Client: An aspartate on one of the target's helices sits against a nanobody loop, ringed by backbone hydrogen bonds. The target is a bacteriocin immunity protein from Lactobacillales, or possibly one domain of it.

Target sequence: MNTSEIRKLHELLKDLLEFLQKHRGQRNINFFTDTILDMMDILEYMCQNPDSHEYVDLLRRKYNSMFFPREGLSDFYVMDSDSHRMREYNTQLSDLLEEIHQTELLKR

Starting nanobody: QVQLVESGGGLVQAGGSLRLSCAASGFTVSDNVMYWYRQAPGKEREWVAAIGSLLGTTEYADSVKGRFTISRDNAKNTVYLQMNSLKPEDTAVYYCYVLLDGDYWGQGTQVTVSA

Computed backbone of the complex, before any changes:
């Protein structure tokens, strides 16, 4: 397991966590933030235990659990009265999710 | 019955410290992500800190990073928030929170920081 790939995903998940907390709106997003924090814990454990292939499967299951139909993370949308800010925020989110999707740990 | 009971709030001068406690019952703290939130008068409730379930990875809002520390004592089933270098803008009711089969909030503890 490549430590730099673990560190990369950890940083991206931290960015996603901070984004979601900043743009919570009126939705209860704590299922997403719980799951992201659990994934960050799993990544920390994998850094300490490099032969932990079992935890890669857990990491992927946790990740996938956030993308259920209609109200999953892919359907999360930041609302803002300024249309320019709204577009900017939702572009930031989609770019971040795409970067996470493309990490070596999660693309498989 | 799930319960969260916060304590440790009070009046403190700016620059001072307080330690908040959240005694939990009806579930195991170490099996769950635990959160601190706060709400100042006239403002929306805001996230302050979280501690993860497996290794206890901690995360903080930017406004409190370096000053606040979330921790837990699994034997006492209790979560803590150590607050150092307190500022008047930290004045709020502080809430402990957990997501189980639903949202569970404590009743809150008042923290007041005087100039």
């Amino acid at each position: 397991m490549n430590t730099s790939e673990i560190r990369k995903l950890h940083e991206l998940l931290k960015d996603l966590l901070e984004f979601l907390q900043k743009h919570r709106g009126q939705r209860n997003i704590n299922f997403f933030t719980d799951t992201i924090l659990d994934m960050m814990d799993i990544l920390e454990y994998m850094c300490q235990n490099p032969d932990s292939h079992e935890y890669v499967d857990l990491l992927r299951r946790k990740y996938n659990s956030m993308f259920f139909p209609r109200e999953g993370l892919s359907d999360f949308y930041v609302m803002d009265s300024d249309s320019h800010r709204m577009r900017e925020y939702n572009t930031q989110l989609s770019d971040l999710l795409e970067e996470i999707h493309q990490t070596e740990l999660l693309k498989r | 019955q799930v319960q969260l009971v916060e304590s440790g709030g009070g009046l403190v001068q700016a620059g001072g410290s307080l330690r908040l406690s959240c005694a939990a019952s009806g579930f195991t703290v170490s099996d769950n992500v635990m959160y601190w939130y706060r709400q100042a008068p006239g403002k929306e409730r805001e996230w302050v800190a979280a501690i993860g379930s497996l290794l206890g990875t901690t995360e903080y809002a930017d406004s409190v990073k370096g000053r606040f520390t979330i921790s837990r004592d699994n034997a006492k089933n209790t979560v803590y928030l150590q607050m150092n270098s307190l500022k008047p803008e930290d004045t709020a009711v502080y809430y402990c929170y957990v997501l189980l089969d639903g949202d569970y909030w404590g009743q809150g503890t008042q923290v007041t920081v005087s100039a």

How do the two fit together?

Consultant: Every structure and outcome here is a computed prediction, not a measurement. Numbering runs sequentially along each chain, with no antibody scheme. Your aspartate is the target's D41, held by the binder's CDR2. In CDR1, binder Y35 hydrogen-bonds to target T33 and D34, while CDR3 meets target N28, N30, F31 and D34. We compare each mutant with the best design so far, the reference.

Client: So if I introduce G52->A into the binder, does binding go down?

Consultant: No, predicted binding goes up sharply. The glycine in CDR2 only grazes target D41, whereas alanine packs against both L37 and D41, so its methyl probably fills a small gap. Binder S53 loses a backbone hydrogen bond to D41, but binder L55 now rests on that aspartate and binder E59 forms a salt bridge with target K14. This becomes the reference.

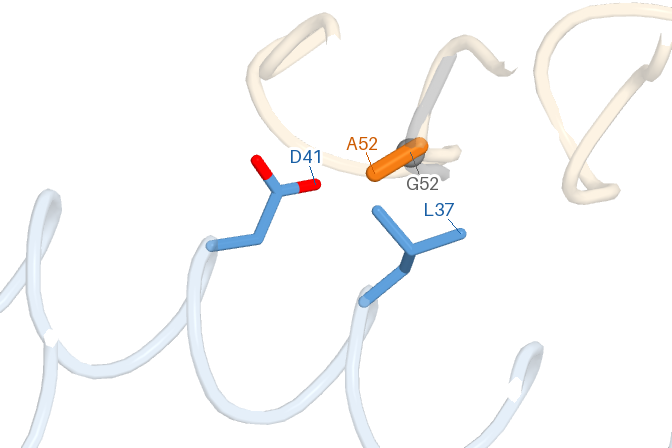
G52->A beside target L37 and D41, with the old side chain gray, the new one orange and target residues blue. These views use one predicted model apiece and draw its polar contacts as dashes; some don't hold up in repeat predictions, and the text doesn't count them.

Client: Which better describes G56->K, a stronger binder than the reference or a weaker one?

Consultant: A far weaker one, by prediction. Like the glycine, this CDR2 lysine hardly reaches target D41, and the newly gained contacts of binder L55 and E59 disappear. The loop may need glycine's backbone freedom here. We keep G56.

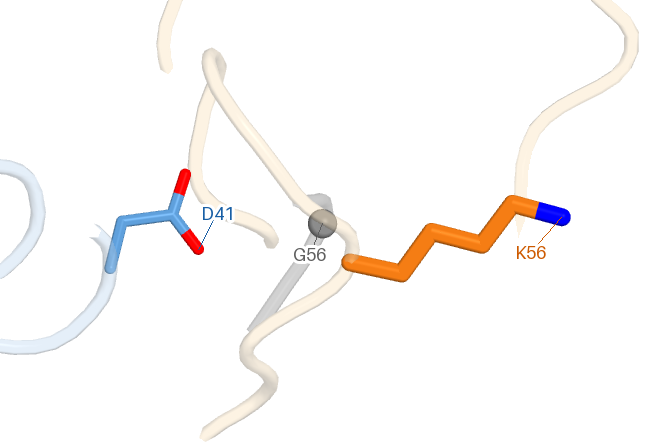
G56->K near target D41.

Client: Suppose L55->F is introduced. What happens to binding?

Consultant: It is predicted to improve. Phenylalanine keeps the backbone bond to target D41 and the packing on D41 and Y45, trading target E44 for target Y55. A broad ring plausibly suits those tyrosines. Binder G56 adds a backbone bond to D41 and binder A50 meets target L37, although the E59 salt bridge is among the losses. F55 joins the reference.

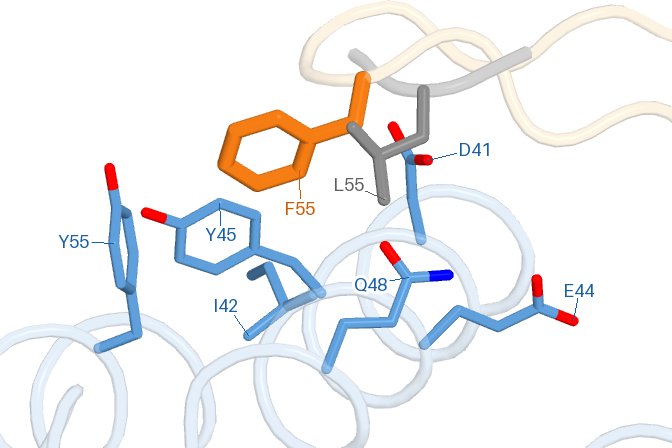
L55->F with target D41, E44, Y45 and Y55.

Client: Does F55->N retain, exceed or fall short of the reference's binding?

Consultant: It is predicted to fall far short, with no reliable placement on the target. A small polar amide probably cannot replace the ring's hydrophobic packing against target Y45 and Y55. F55 stays.

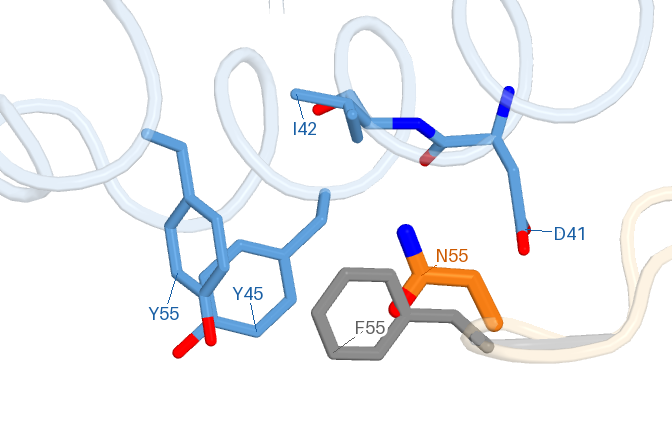
F55->N laid onto the earlier pose, with target D41, I42, Y45 and Y55.

Client: If I introduce S53->R + L54->R, does binding drop?

Consultant: No, the prediction has it rising. Serine hydrogen-bonded to target D38, while R53 forms salt bridges with both D34 and D38, a natural match for this acidic helix. R54 keeps the leucine's backbone bond to target D41. In the binder's framework, Y37 gains target Q21 and W47 gains target L17, while binder Y35 loses its packing on D34. The salt bridges are a tempting explanation, but the swaps arrive together and share the credit. Both enter the reference.

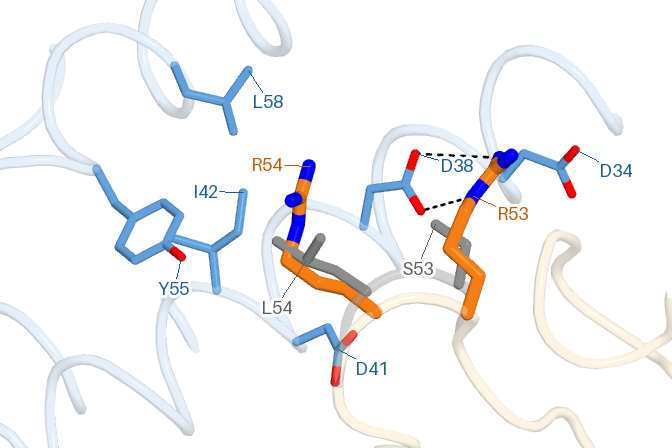
S53->R + L54->R with target D34, D38, D41 and I42.

Client: Is F55->V + T57->P stronger or weaker?

Consultant: Much weaker in the prediction, which finds no dependable pose. Binder T57 bonds to target D41 through both backbone and side chain, and proline has neither an amide hydrogen nor a hydroxyl. Valine also has less reach toward target Y45 than phenylalanine. Either swap could be responsible, and neither is kept.

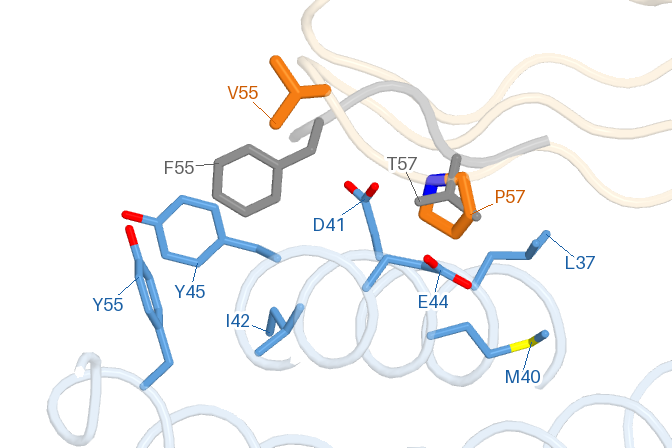
F55->V + T57->P laid onto the earlier pose, with target D41, E44 and Y45.

Client: Suppose we make L99->Y. What then?

Consultant: Little change in predicted binding. Leucine and tyrosine both pack on target N30 and F31, so this CDR3 position seems to have room for a ring without rewarding it. The reference keeps L99.

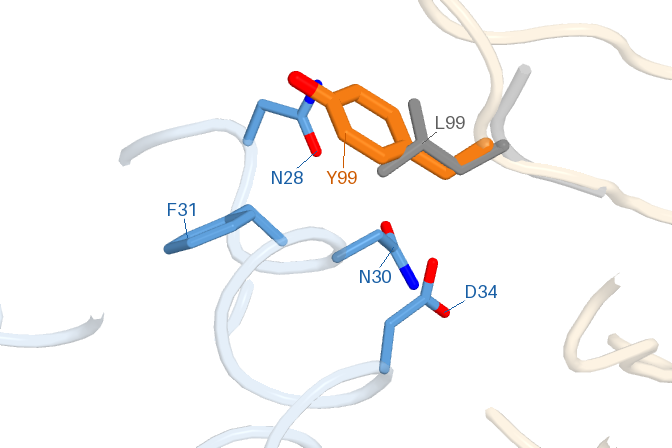
L99->Y beside target N30 and F31.

Client: Does L99->V + D103->P retain, exceed or fall short?

Consultant: It falls short in predicted binding. The shorter valine keeps target N30 but loses F31. Proline gives up the aspartate's hydrogen bond to target N28 and only brushes N30. Binder Y37 also loses its bond to target R24 and its packing on Q21. The two swaps cannot be judged separately, and both are dropped.

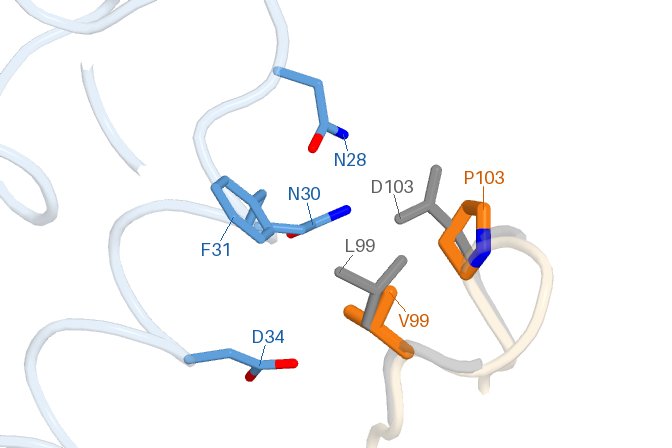
L99->V + D103->P with target N28, N30 and F31.

Client: And if I introduce Y35->M, does binding go down?

Consultant: Yes, it is predicted to drop steeply, and the complex cannot be placed with confidence. The tyrosine hydrogen-bonds to target T33 and D34, including D34's backbone, and packs on T33 and L37. Methionine is hydrophobic but lacks both the ring and the hydroxyl. Y35 stays.

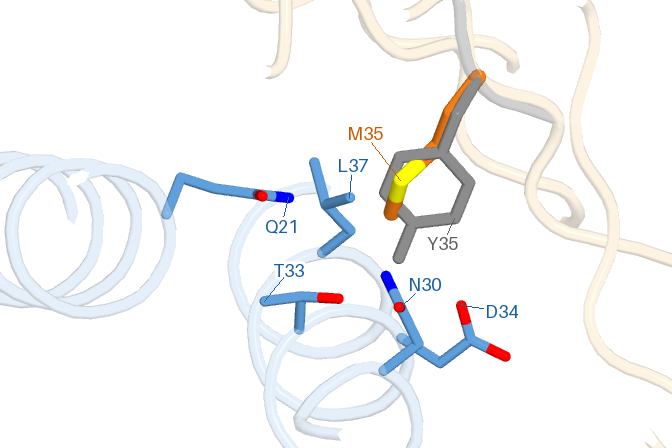
Y35->M laid onto the earlier pose, with target T33, D34 and L37.

Client: Which describes F55->H, stronger or weaker?

Consultant: Far weaker, as computed, with no convincing pose. Histidine is aromatic, but smaller and more polar than phenylalanine. Since leucine works here and asparagine does not, hydrophobic bulk against target D41 and Y45 seems to matter more than a ring alone. We keep F55.

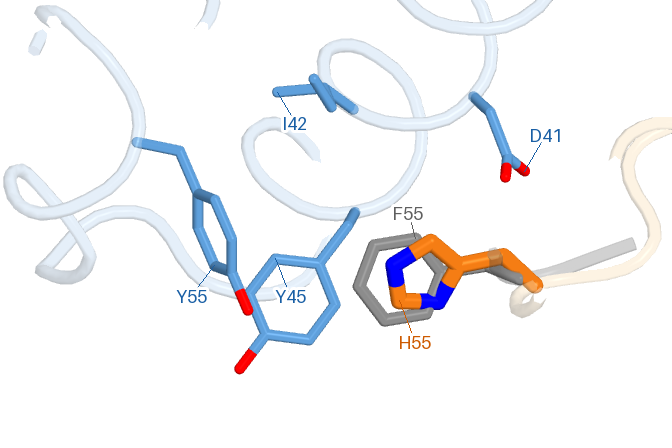
F55->H laid onto the earlier pose, with target D41, I42, Y45 and Y55.

Client: Suppose Y35->N + D103->H go in together. What happens?

Consultant: Binding is predicted to weaken greatly. The binder shifts position, and neither new residue keeps a stable contact. The old bonds to target T33, D34 and N28 are gone, as are binder V33's contact with target L37 and binder Y37's with Q21. This mutant alone cannot tell us which swap is responsible. The reference stands.

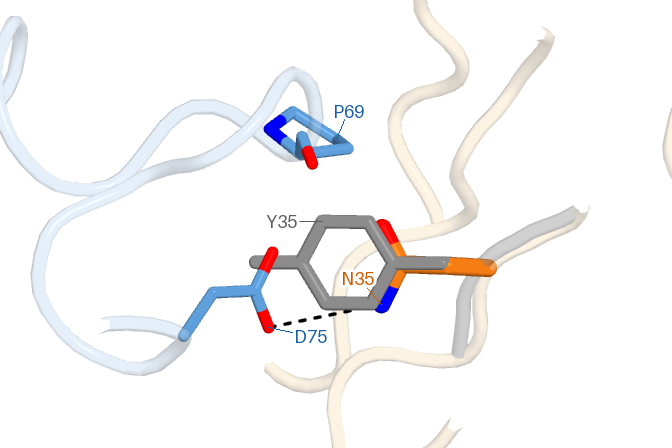
Y35->N from the double mutant, with the old binder laid onto the new pose near target P69 and D75.

Client: Does R54->F retain the reference's binding, exceed it or fall short?

Consultant: It retains it, according to the prediction. Phenylalanine preserves the backbone bond to target D41 and adds packing on target D38, I42 and K62, without a clear benefit. That suggests position 54 contributes mainly through its backbone and does not need a charge. R54 remains.

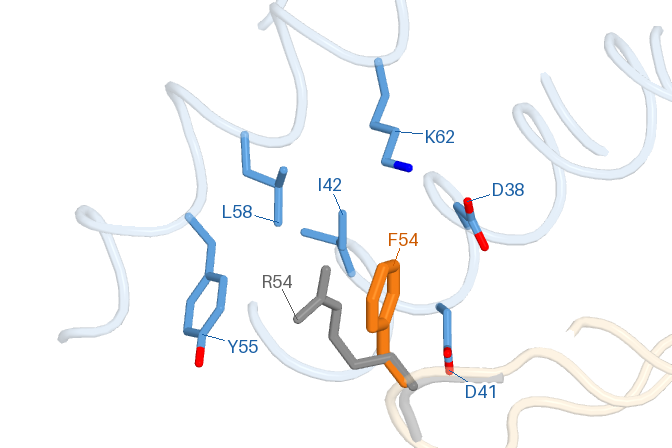
R54->F with target D38, D41, I42 and K62.

Client: If I introduce Y97->F, does binding fall?

Consultant: Yes, predicted binding falls a long way. This CDR3 tyrosine packs on target N30 and hydrogen-bonds to it. Phenylalanine holds no lasting contact, the pose moves, and binder Y35 loses its packing on target T33. Only the hydroxyl differs, so its bond probably helps fix the binder's position. Y97 stays.

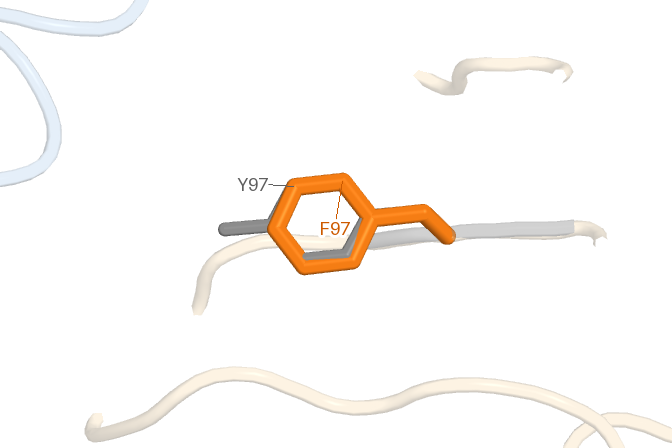
Y97->F with the old binder laid onto the new pose, where no target residue is close enough to draw.

Client: Is Y35->N on its own stronger or weaker than the reference?

Consultant: Far weaker by prediction, with no trustworthy pose. Asparagine can form hydrogen bonds, but is probably too short to reach target T33 and D34 or cover L37. This swap is enough to account for the earlier double mutant's loss, leaving the effect of D103->H unknown. It is not kept.

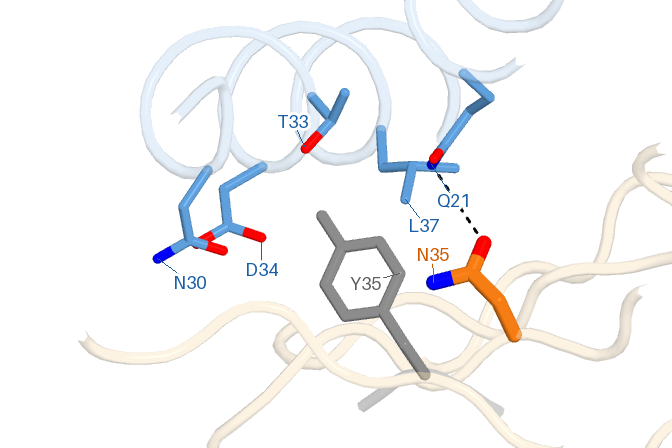
Y35->N with target T33, D34 and L37.

Client: Suppose D103->Y is introduced. What does binding do?

Consultant: The prediction barely moves. Tyrosine packs on target N28 where aspartate hydrogen-bonded to it, and binder R53 loses its salt bridge to target D34. Neither of those lost bonds appears indispensable. The reference keeps D103.

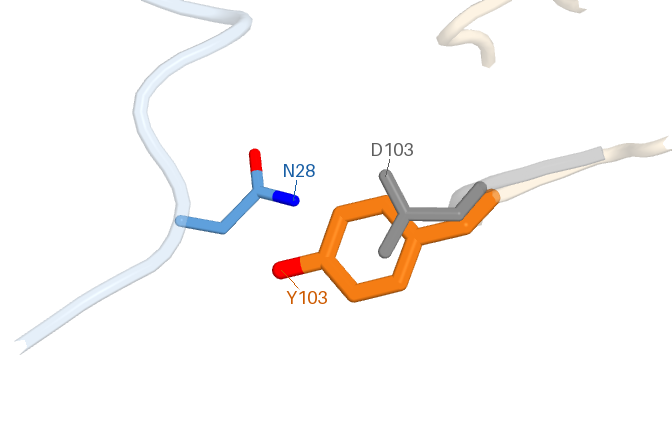
D103->Y beside target N28.

Client: Does T57->R retain, exceed or fall short?

Consultant: It falls far short in the prediction. Arginine keeps the backbone bond to target D41 and the packing on D41 and E44, and adds a salt bridge to E44. Binder F55 gains target I42, while binder Y35 loses packing on T33. But the threonine's side-chain hydrogen bond to D41 goes. That short, well-placed bond may be worth more than a flexible charge pair, though the contacts do not fully explain so large a loss. T57 stays.

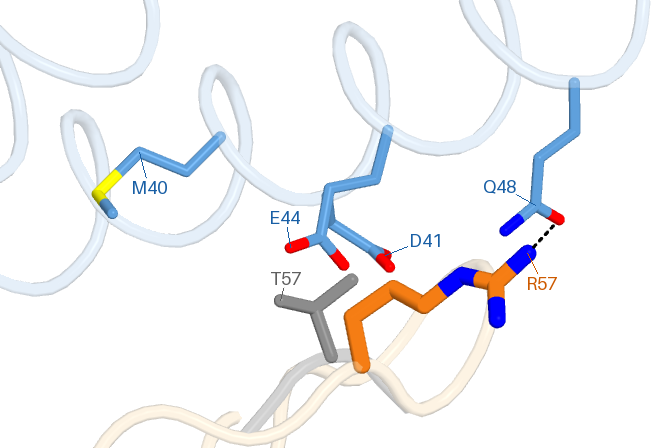
T57->R with target M40, D41, E44 and Q48.

Client: So if I introduce A52->D, does binding go down?

Consultant: Yes, heavily, in the prediction, and no credible pose emerges. Alanine sits against target L37 and D41. Aspartate would push a larger, negative group against a hydrophobic side chain and a like charge, which probably explains the result. We keep A52.

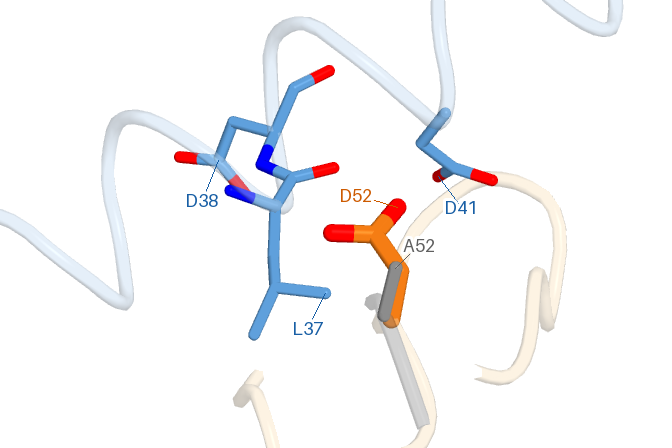
A52->D laid onto the earlier pose, with target L37, D38 and D41.

Client: Which better describes Y35->F, stronger or weaker?

Consultant: Far weaker, as modelled, and its placement is uncertain. The ring remains, but the hydroxyl that bonds to target T33 and D34 is gone. Taken with methionine and asparagine, this suggests the position needs a hydrogen-bonding group held at a tyrosine's reach. Y35 stays.

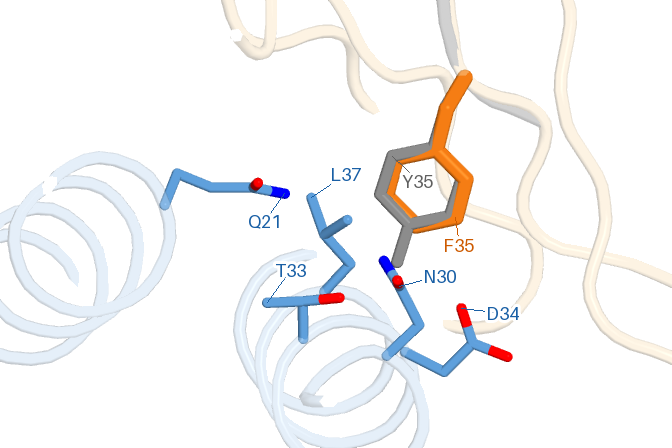
Y35->F laid onto the earlier pose, with target T33, D34 and L37.

Client: Which design comes out best overall?

Consultant: The one carrying G52->A + S53->R + L54->R + L55->F, all in CDR2. It is predicted to bind far better than the start, with a confidently modelled interface.

Final nanobody: QVQLVESGGGLVQAGGSLRLSCAASGFTVSDNVMYWYRQAPGKEREWVAAIARRFGTTEYADSVKGRFTISRDNAKNTVYLQMNSLKPEDTAVYYCYVLLDGDYWGQGTQVTVSA

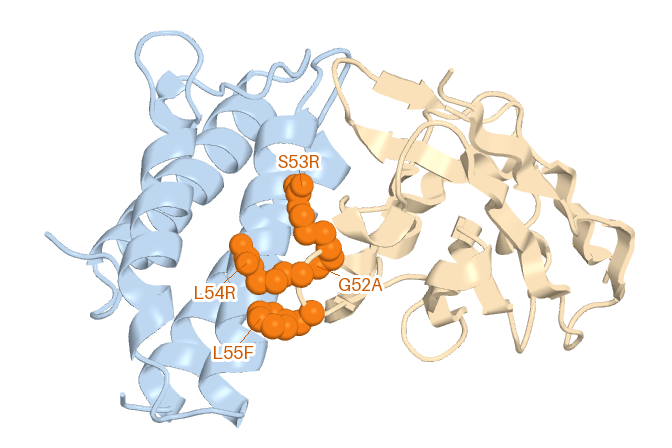
The whole final complex, with the target pale blue, the binder pale orange and the side chains that differ from the start as orange spheres.

Client: What does this target want from a binder?

Consultant: The predictions favor a loop that wraps target D41 in backbone hydrogen bonds, from binder positions 54 to 57, with glycine at 56 and threonine's hydroxyl at 57. They favor a small nonpolar alanine at 52 against target L37, and a large hydrophobic side chain at 55 against target Y45, where phenylalanine beats leucine. Arginine at 53 complements target D34 and D38, although its benefit is seen only alongside the swap at 54.

Beyond that loop, they favor two binder tyrosines with their hydroxyls intact: Y35 for target T33 and D34, and Y97 for target N30. Binder positions 54, 99 and 103 each accept an aromatic replacement with little change.

The predictions argue against an acid at 52, polar residues at 55, and the proline-containing pairs at 57 and 103. They also argue against adding positive charge simply because the target helix is acidic: lysine at 56 and arginine at 57 both fare far worse than the compact residues they replace.